Editing a minibinder against a Bacillota nucleotidyltransferase domain protein

The starting design is a 93-residue minibinder that lays a four-stranded sheet against a helix and the neighbouring strand and loops of its target, a polymerase beta nucleotidyltransferase domain-containing protein from Bacillota. Every structure and every effect on binding described here is computed, not measured.

Target sequence, possibly one domain of the protein: MVGMEVQFDPVRARETWRRRAARKAEEEQGLREAALARARIIAARLKKDYGVKRVYLYGSLAWGRFDEHSDIDLFAVGFPRSANYWAALAAMEHLAVPFPLQIILAETAHPSLRQRVEREGVPL

Starting binder: MKLTDKEIELAEKPDYEELKKAAEEYVELLKKELPDATINLEEVNKDRKIFFYKIKMKDGEIYSLKISPRTRDEDGVTRYIMRPRVNKVFNAQ

The two are predicted to dock like this:
């Protein structure tokens, strides 16, 4: 049956790829929602328990594609000099599980990052 | 501090003691690059296996060095890495 070989079907192959892309997008949206929920909790804790004035979200969670390798990127304004920075960071890592966490202080951040985040960051 | 941005690949899946040793070895290498700095372990998140170091530079500038484990799955192979991150911080008293 030489003329009846159907080992490759480009329509079926394209549908398979479309289905995989849709599932990947759903998974990434779920990760984004979970990460955002944690970011809001962390921001609230930084403000309430450590006296941080404002917290912004930046990086891939704010502006980009968030996937399983992405960090929660937070920008903390007004972290008091009297607060124990190291203890705060260690404690917030617990709330971030399972996501990696990055917290940058506005007062010591690179000027280009500070300018962009203060203009375009997502307030939490 | 270019050395602090470079990821460190581990040969096999590490336990806590292996991660602690890897962080200590990284810090010893960093001390060679920064002979006038003091580098002290300030906090550990044991559940996440994350090590937080304080780097005090000769000029009084303070940096946070966070060394954290990560995994990557590439081409069916799981890779284990330690990722250092350095941020300038206040001199907390």
């Amino acid at each position: 049956m030489v003329g009846m070989e159907v080992q490759f079907d480009p329509v079926r192959a394209r549908e398979t790829w479309r289905r995989r892309a849709a599932r990947k997008a759903e998974e990434e949206q779920g990760l984004r929602e979970a990460a955002l929920a944690r970011a809001r909790i962390i921001a609230a804790r930084l403000k309430k328990d450590y006296g941080v004035k404002r917290v912004y979200l930046y990086g891939s969670l704010a502006w980009g594609r968030f996937d399983e390798h992405s960090d929660i990127d937070l920008f903390a304004v007004g972290f008091p000099r009297s607060a124990n920075y190291w203890a705060a960071l260690a404690a917030m890592e617990h709330l971030a599980v399972p996501f990696p966490l990055q917290i940058i202080l506005a007062e010591t951040a690179h000027p280009s990052l500070r300018q962009r985040v203060e203009r375009e960051g997502v307030p939490l | 501090m270019k050395l602090t941005d470079k990821e460190i690949e581990l040969a096999e899946k590490p336990d806590y003691e292996e991660l602690k040793k890897a962080a200590e070895e990284y810090v010893e290498l960093l001390k060679k690059e920064l002979p006038d700095a003091t580098i002290n372990l300030e906090e550990v998140n044991k559940d996440r296996k994350i090590f937080f170091y304080k780097i005090k530079m000769k000029d009084g500038e303070i940096y946070s060095l966070k060394i954290s484990p990560r995994t990557r799955d590439e081409d069916g192979v799981t890779r284990y890495i330690m990722r250092p991150r350095v941020n300038k911080v206040f001199n907390a008293q």

Binder residues Glu42, Glu43, Lys54, Ile62, Ser64 and Val89 surround Trp86 on the target helix. Further along, binder Phe52 covers target Leu89 and Ala90, while binder Arg48, Ile50 and Lys66 converge on target Glu93. At the edges, binder Arg70 and Arg83 pair with target Asp71, and binder Lys88 and Phe90 meet the loop around target Thr108.

Round 1 makes F52E in strand 2, which is expected to reduce affinity greatly. Binder Phe52 lies against target Leu89 and Ala90, whereas the glutamate variant cannot be placed reliably. A charge probably suits this nonpolar patch poorly. The starting design remains the current lead.

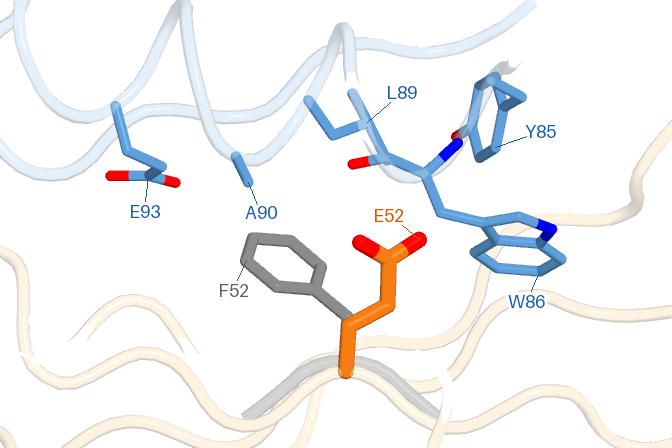
F52E, with the variant laid onto the earlier pose, shows the old side chain in gray, the new one in orange and target residues including Leu89 and Ala90 in blue. Dashes in these pictures mark polar contacts in a single prediction; only those that persist from model to model count as bonds in the text.

In round 2, K54I in strand 2 lowers predicted affinity and is set aside. The lysine rests against target Trp86, but the variant's binding position is uncertain. A rigid, branched side chain may fit less easily beside the ring than a flexible one.

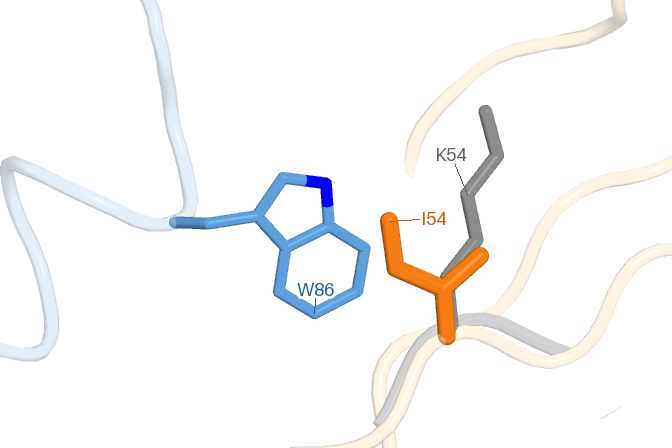
K54I beside target Trp86.

Round 3 brings E42M in strand 1, and a large gain in affinity is expected. Both side chains touch target Trp86, though uncharged methionine is plausibly a better partner for an aromatic ring in this setting. Elsewhere, binder Arg48 gains a hydrogen bond to the backbone of target Pro98, and binder Asn87 reaches target Ile104. This variant becomes the current lead.

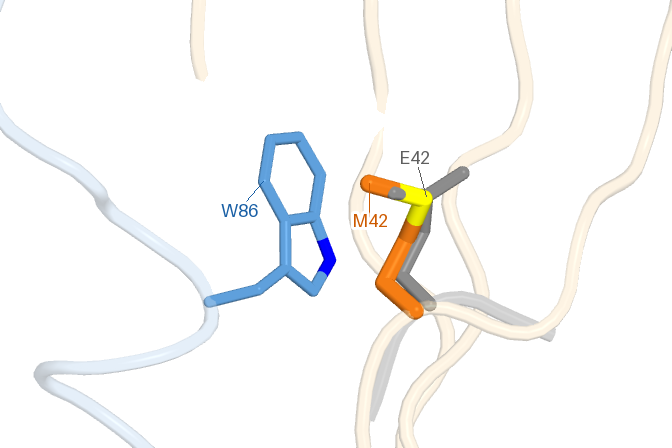
E42M beside target Trp86.

Next door, E43L in round 4 is expected to reduce affinity and is not kept. The glutamate touches target Trp86, Ala87 and Ala90, while leucine touches target Leu89 and Ala90. Binder Phe52 loses its contact with target Ala90, suggesting that leucine intrudes on the patch this ring occupies.

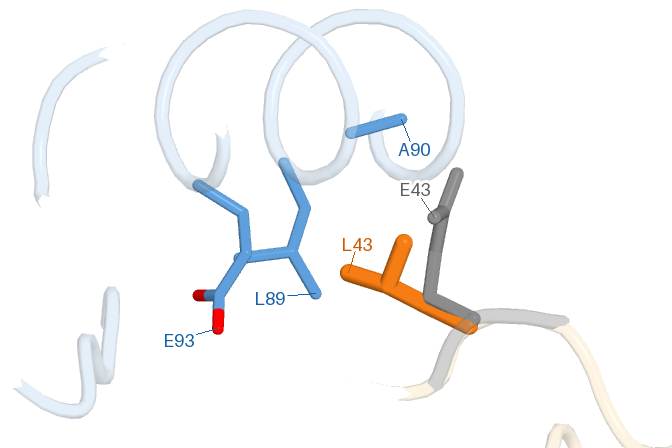
E43L near target Leu89, Ala90 and Glu93, with the old binder laid onto the new pose.

Round 5 tries F52W, and predicted affinity falls sharply. Tryptophan touches the same target residues as phenylalanine in the current lead: Leu89, Ala90 and Glu93. However, binder Arg48 loses its hydrogen bonds to the backbone of target Pro98 and Phe99, so the larger ring may disturb the nearby fit. Phenylalanine stays.

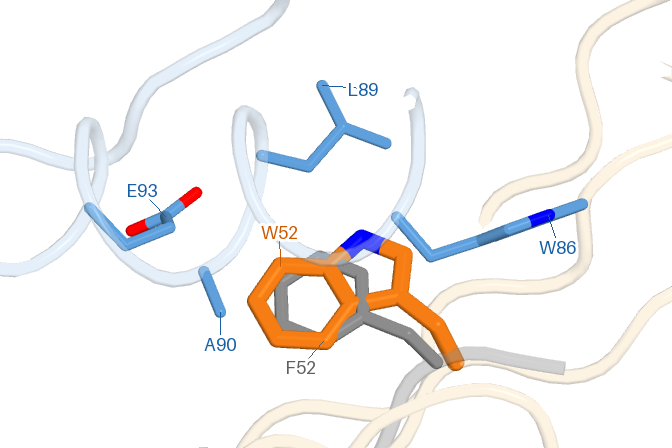
F52W among target Trp86, Leu89, Ala90 and Glu93.

E43A, in round 6, is expected to enhance affinity. Alanine keeps the contact with target Trp86 and gives up target Ala87 and Ala90, while binder Asn45 gains a contact with target Glu93. Since leucine also removes the charge, small size seems the likelier benefit, perhaps letting the strand settle against the helix. The current lead is now E42M+E43A.

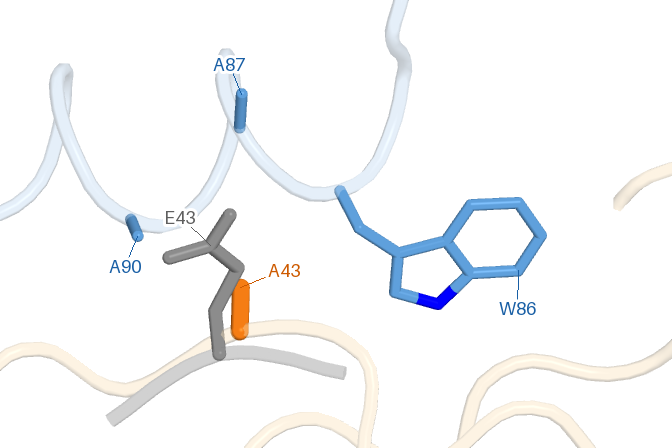
E43A facing target Trp86, Ala87 and Ala90.

With K54A in round 7, expected affinity is about the same, and the current lead stands. Alanine still touches target Trp86. Lysine's charge and length appear dispensable, which points to shape as isoleucine's problem, although that edit was made on an earlier design.

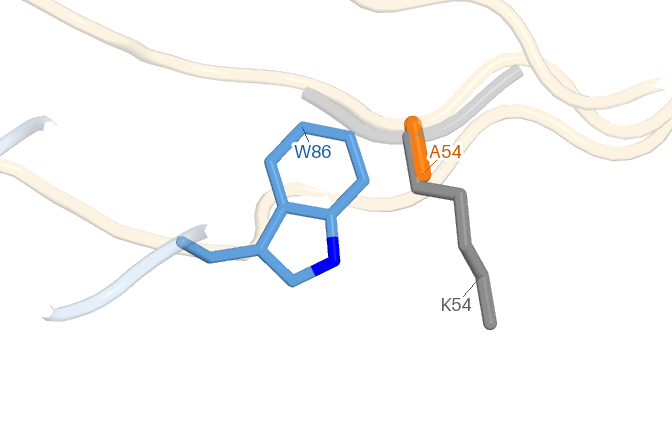
K54A beside target Trp86.

Round 8 makes R79V in strand 4, with no appreciable effect on predicted affinity. Neither side chain has a lasting contact with the target, and the edit is dropped.

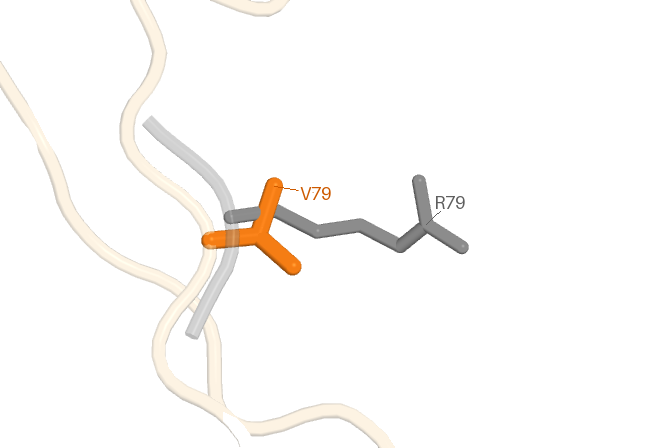
R79V, with no target residue near enough to draw.

K31R in helix 1, the edit of round 9, is expected to leave affinity essentially unchanged. Neither residue engages the target. Binder Arg85 loses a hydrogen bond to target Gln102 at no evident cost, and the current lead is retained.

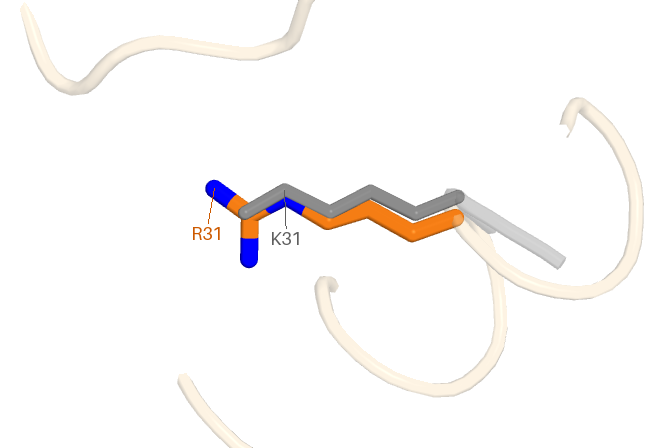
K31R, with no target residue close enough to show.

In round 10, I50L in strand 2 is expected to reduce affinity substantially. Either isomer touches target Glu93, but with leucine, binder Asn45 and Arg48 no longer pack against that glutamate. Isoleucine, which stays, may have just the shape needed to support these neighbours.

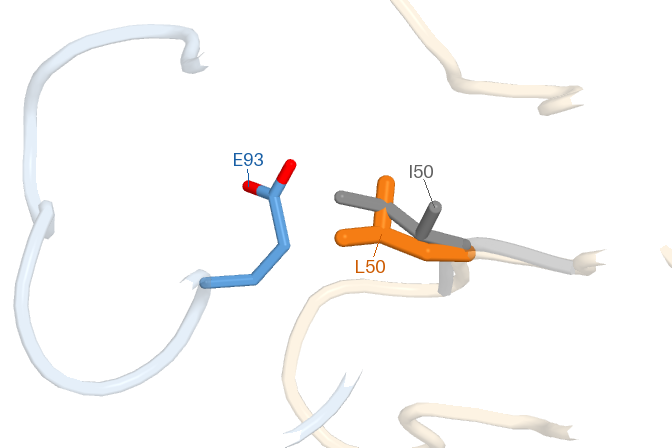
I50L beside target Glu93.

Round 11 introduces S64I in strand 3, and predicted affinity declines. Serine touches target Tyr85, and isoleucine adds target Trp86. Meanwhile, binder Ile62 loses that tryptophan, and hydrogen bonds from binder Arg48 and Lys88 to target Pro98 and Thr108, respectively, disappear. The added bulk may displace existing contacts, and it is not adopted.

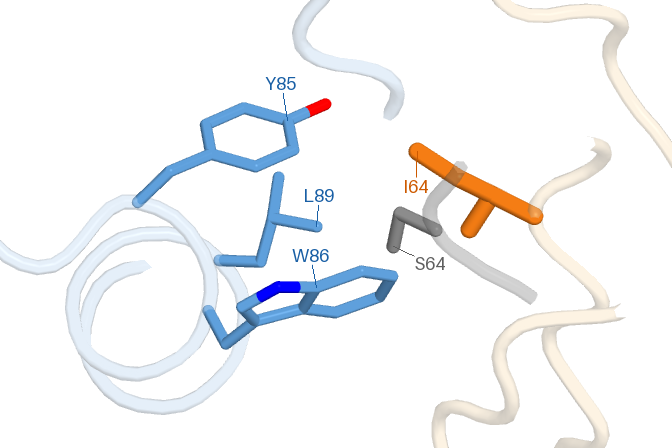
S64I near target Tyr85, Trp86 and Leu89.

Round 12 makes the reversal M42E, for which little change in affinity is expected. Glutamate touches target Trp86 as methionine does, and binder Ser64 and the backbone of binder Tyr53 gain hydrogen bonds to that tryptophan. These may compensate, or methionine may matter less once the binder's adjacent Glu43 is gone. The current lead keeps Met42.

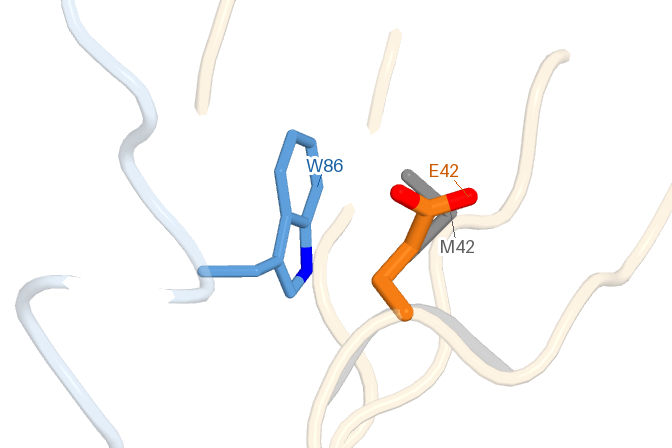
M42E beside target Trp86.

For K66H in strand 3, round 13 predicts a steep loss of affinity. Lysine forms a salt bridge with target Glu93 and a hydrogen bond to the backbone of target Leu101. Histidine merely grazes that leucine, and is probably too short and too weakly charged to do either job. Lysine is retained.

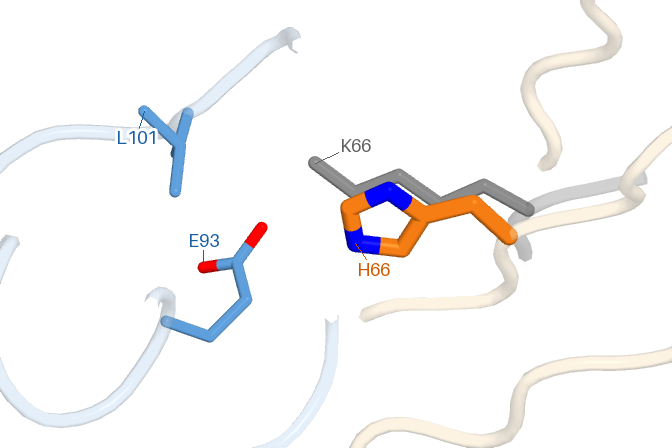
K66H with target Glu93 and Leu101.

Round 14 tests V89I in strand 4, and affinity is expected to hold steady. In the current lead, valine touches target Tyr85, while isoleucine also reaches target Trp86 and Leu105. Binder Ile62 and Phe90 both lose the tryptophan, so gains and losses may cancel. The edit is not carried forward.

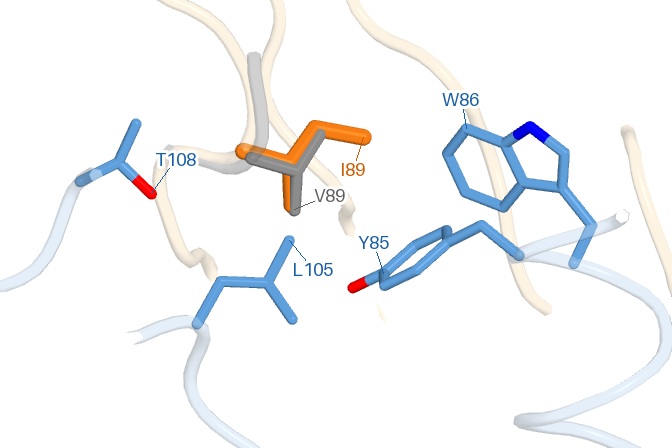
V89I among target Tyr85, Trp86, Leu105 and Thr108.

R48G, in the loop between strands 1 and 2, comes in round 15 and is expected to reduce affinity severely. Arginine pairs with the charge of target Glu93, lies against target Val97 and donates hydrogen bonds to the backbone of target Glu93, Pro98 and Phe99. Glycine keeps none of this, and binder Asn45 also loses hydrogen bonds to target Ala90 and His94. Arginine, which seems to anchor the loop, stays.

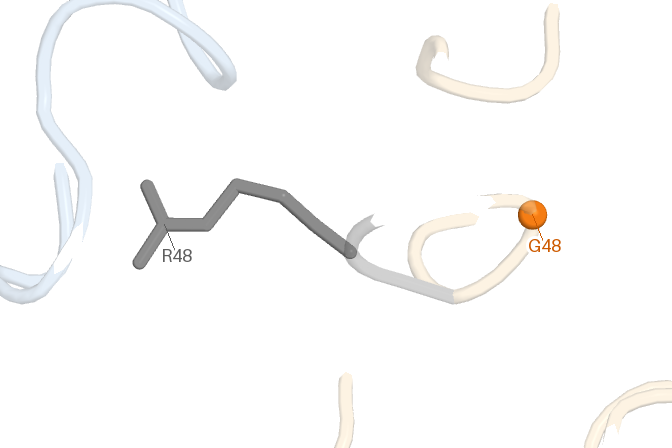
R48G, with the old binder laid onto the new pose and no target residue near enough to draw.

Round 16 makes I50Y, and expected affinity drops far below that of the current lead. Tyrosine still touches target Glu93, while binder Ile62 and Phe90 lose target Trp86. The ring may shift how the binder sits, though the local contacts do not explain so large a loss.

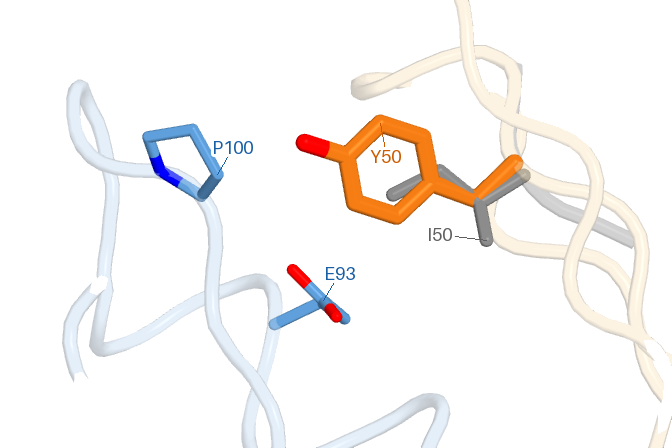
I50Y near target Glu93 and Pro100.

The best design overall is E42M+E43A, which has a confidently modelled interface and is expected to bind far more tightly than the starting design.

Final binder: MKLTDKEIELAEKPDYEELKKAAEEYVELLKKELPDATINLMAVNKDRKIFFYKIKMKDGEIYSLKISPRTRDEDGVTRYIMRPRVNKVFNAQ

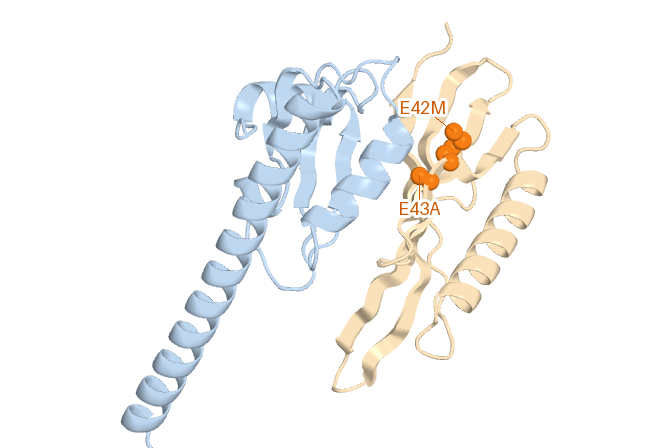
The whole final complex, with the target in pale blue, the binder in pale orange and the side chains changed by E42M+E43A as orange spheres.

The predictions favor a binder that surrounds target Glu93 with long, positive side chains that also reach the target backbone, as binder Arg48 and Lys66 do. Beside them they favor isoleucine at binder position 50, and phenylalanine at 52 over target Leu89 and Ala90. Every replacement tried at these four positions carries a large predicted cost, even the seemingly conservative I50L and F52W.

Around target Trp86, the predictions favor a small residue at binder position 43. Methionine at binder position 42 helps beside glutamate at 43, but appears optional beside alanine. The binder tolerates alanine at 54, isoleucine at 89 and the edits tried away from the interface. The changes to avoid near the tryptophan are branched nonpolar side chains at binder positions 43, 54 and 64, where fit appears to count for more than added hydrophobic surface.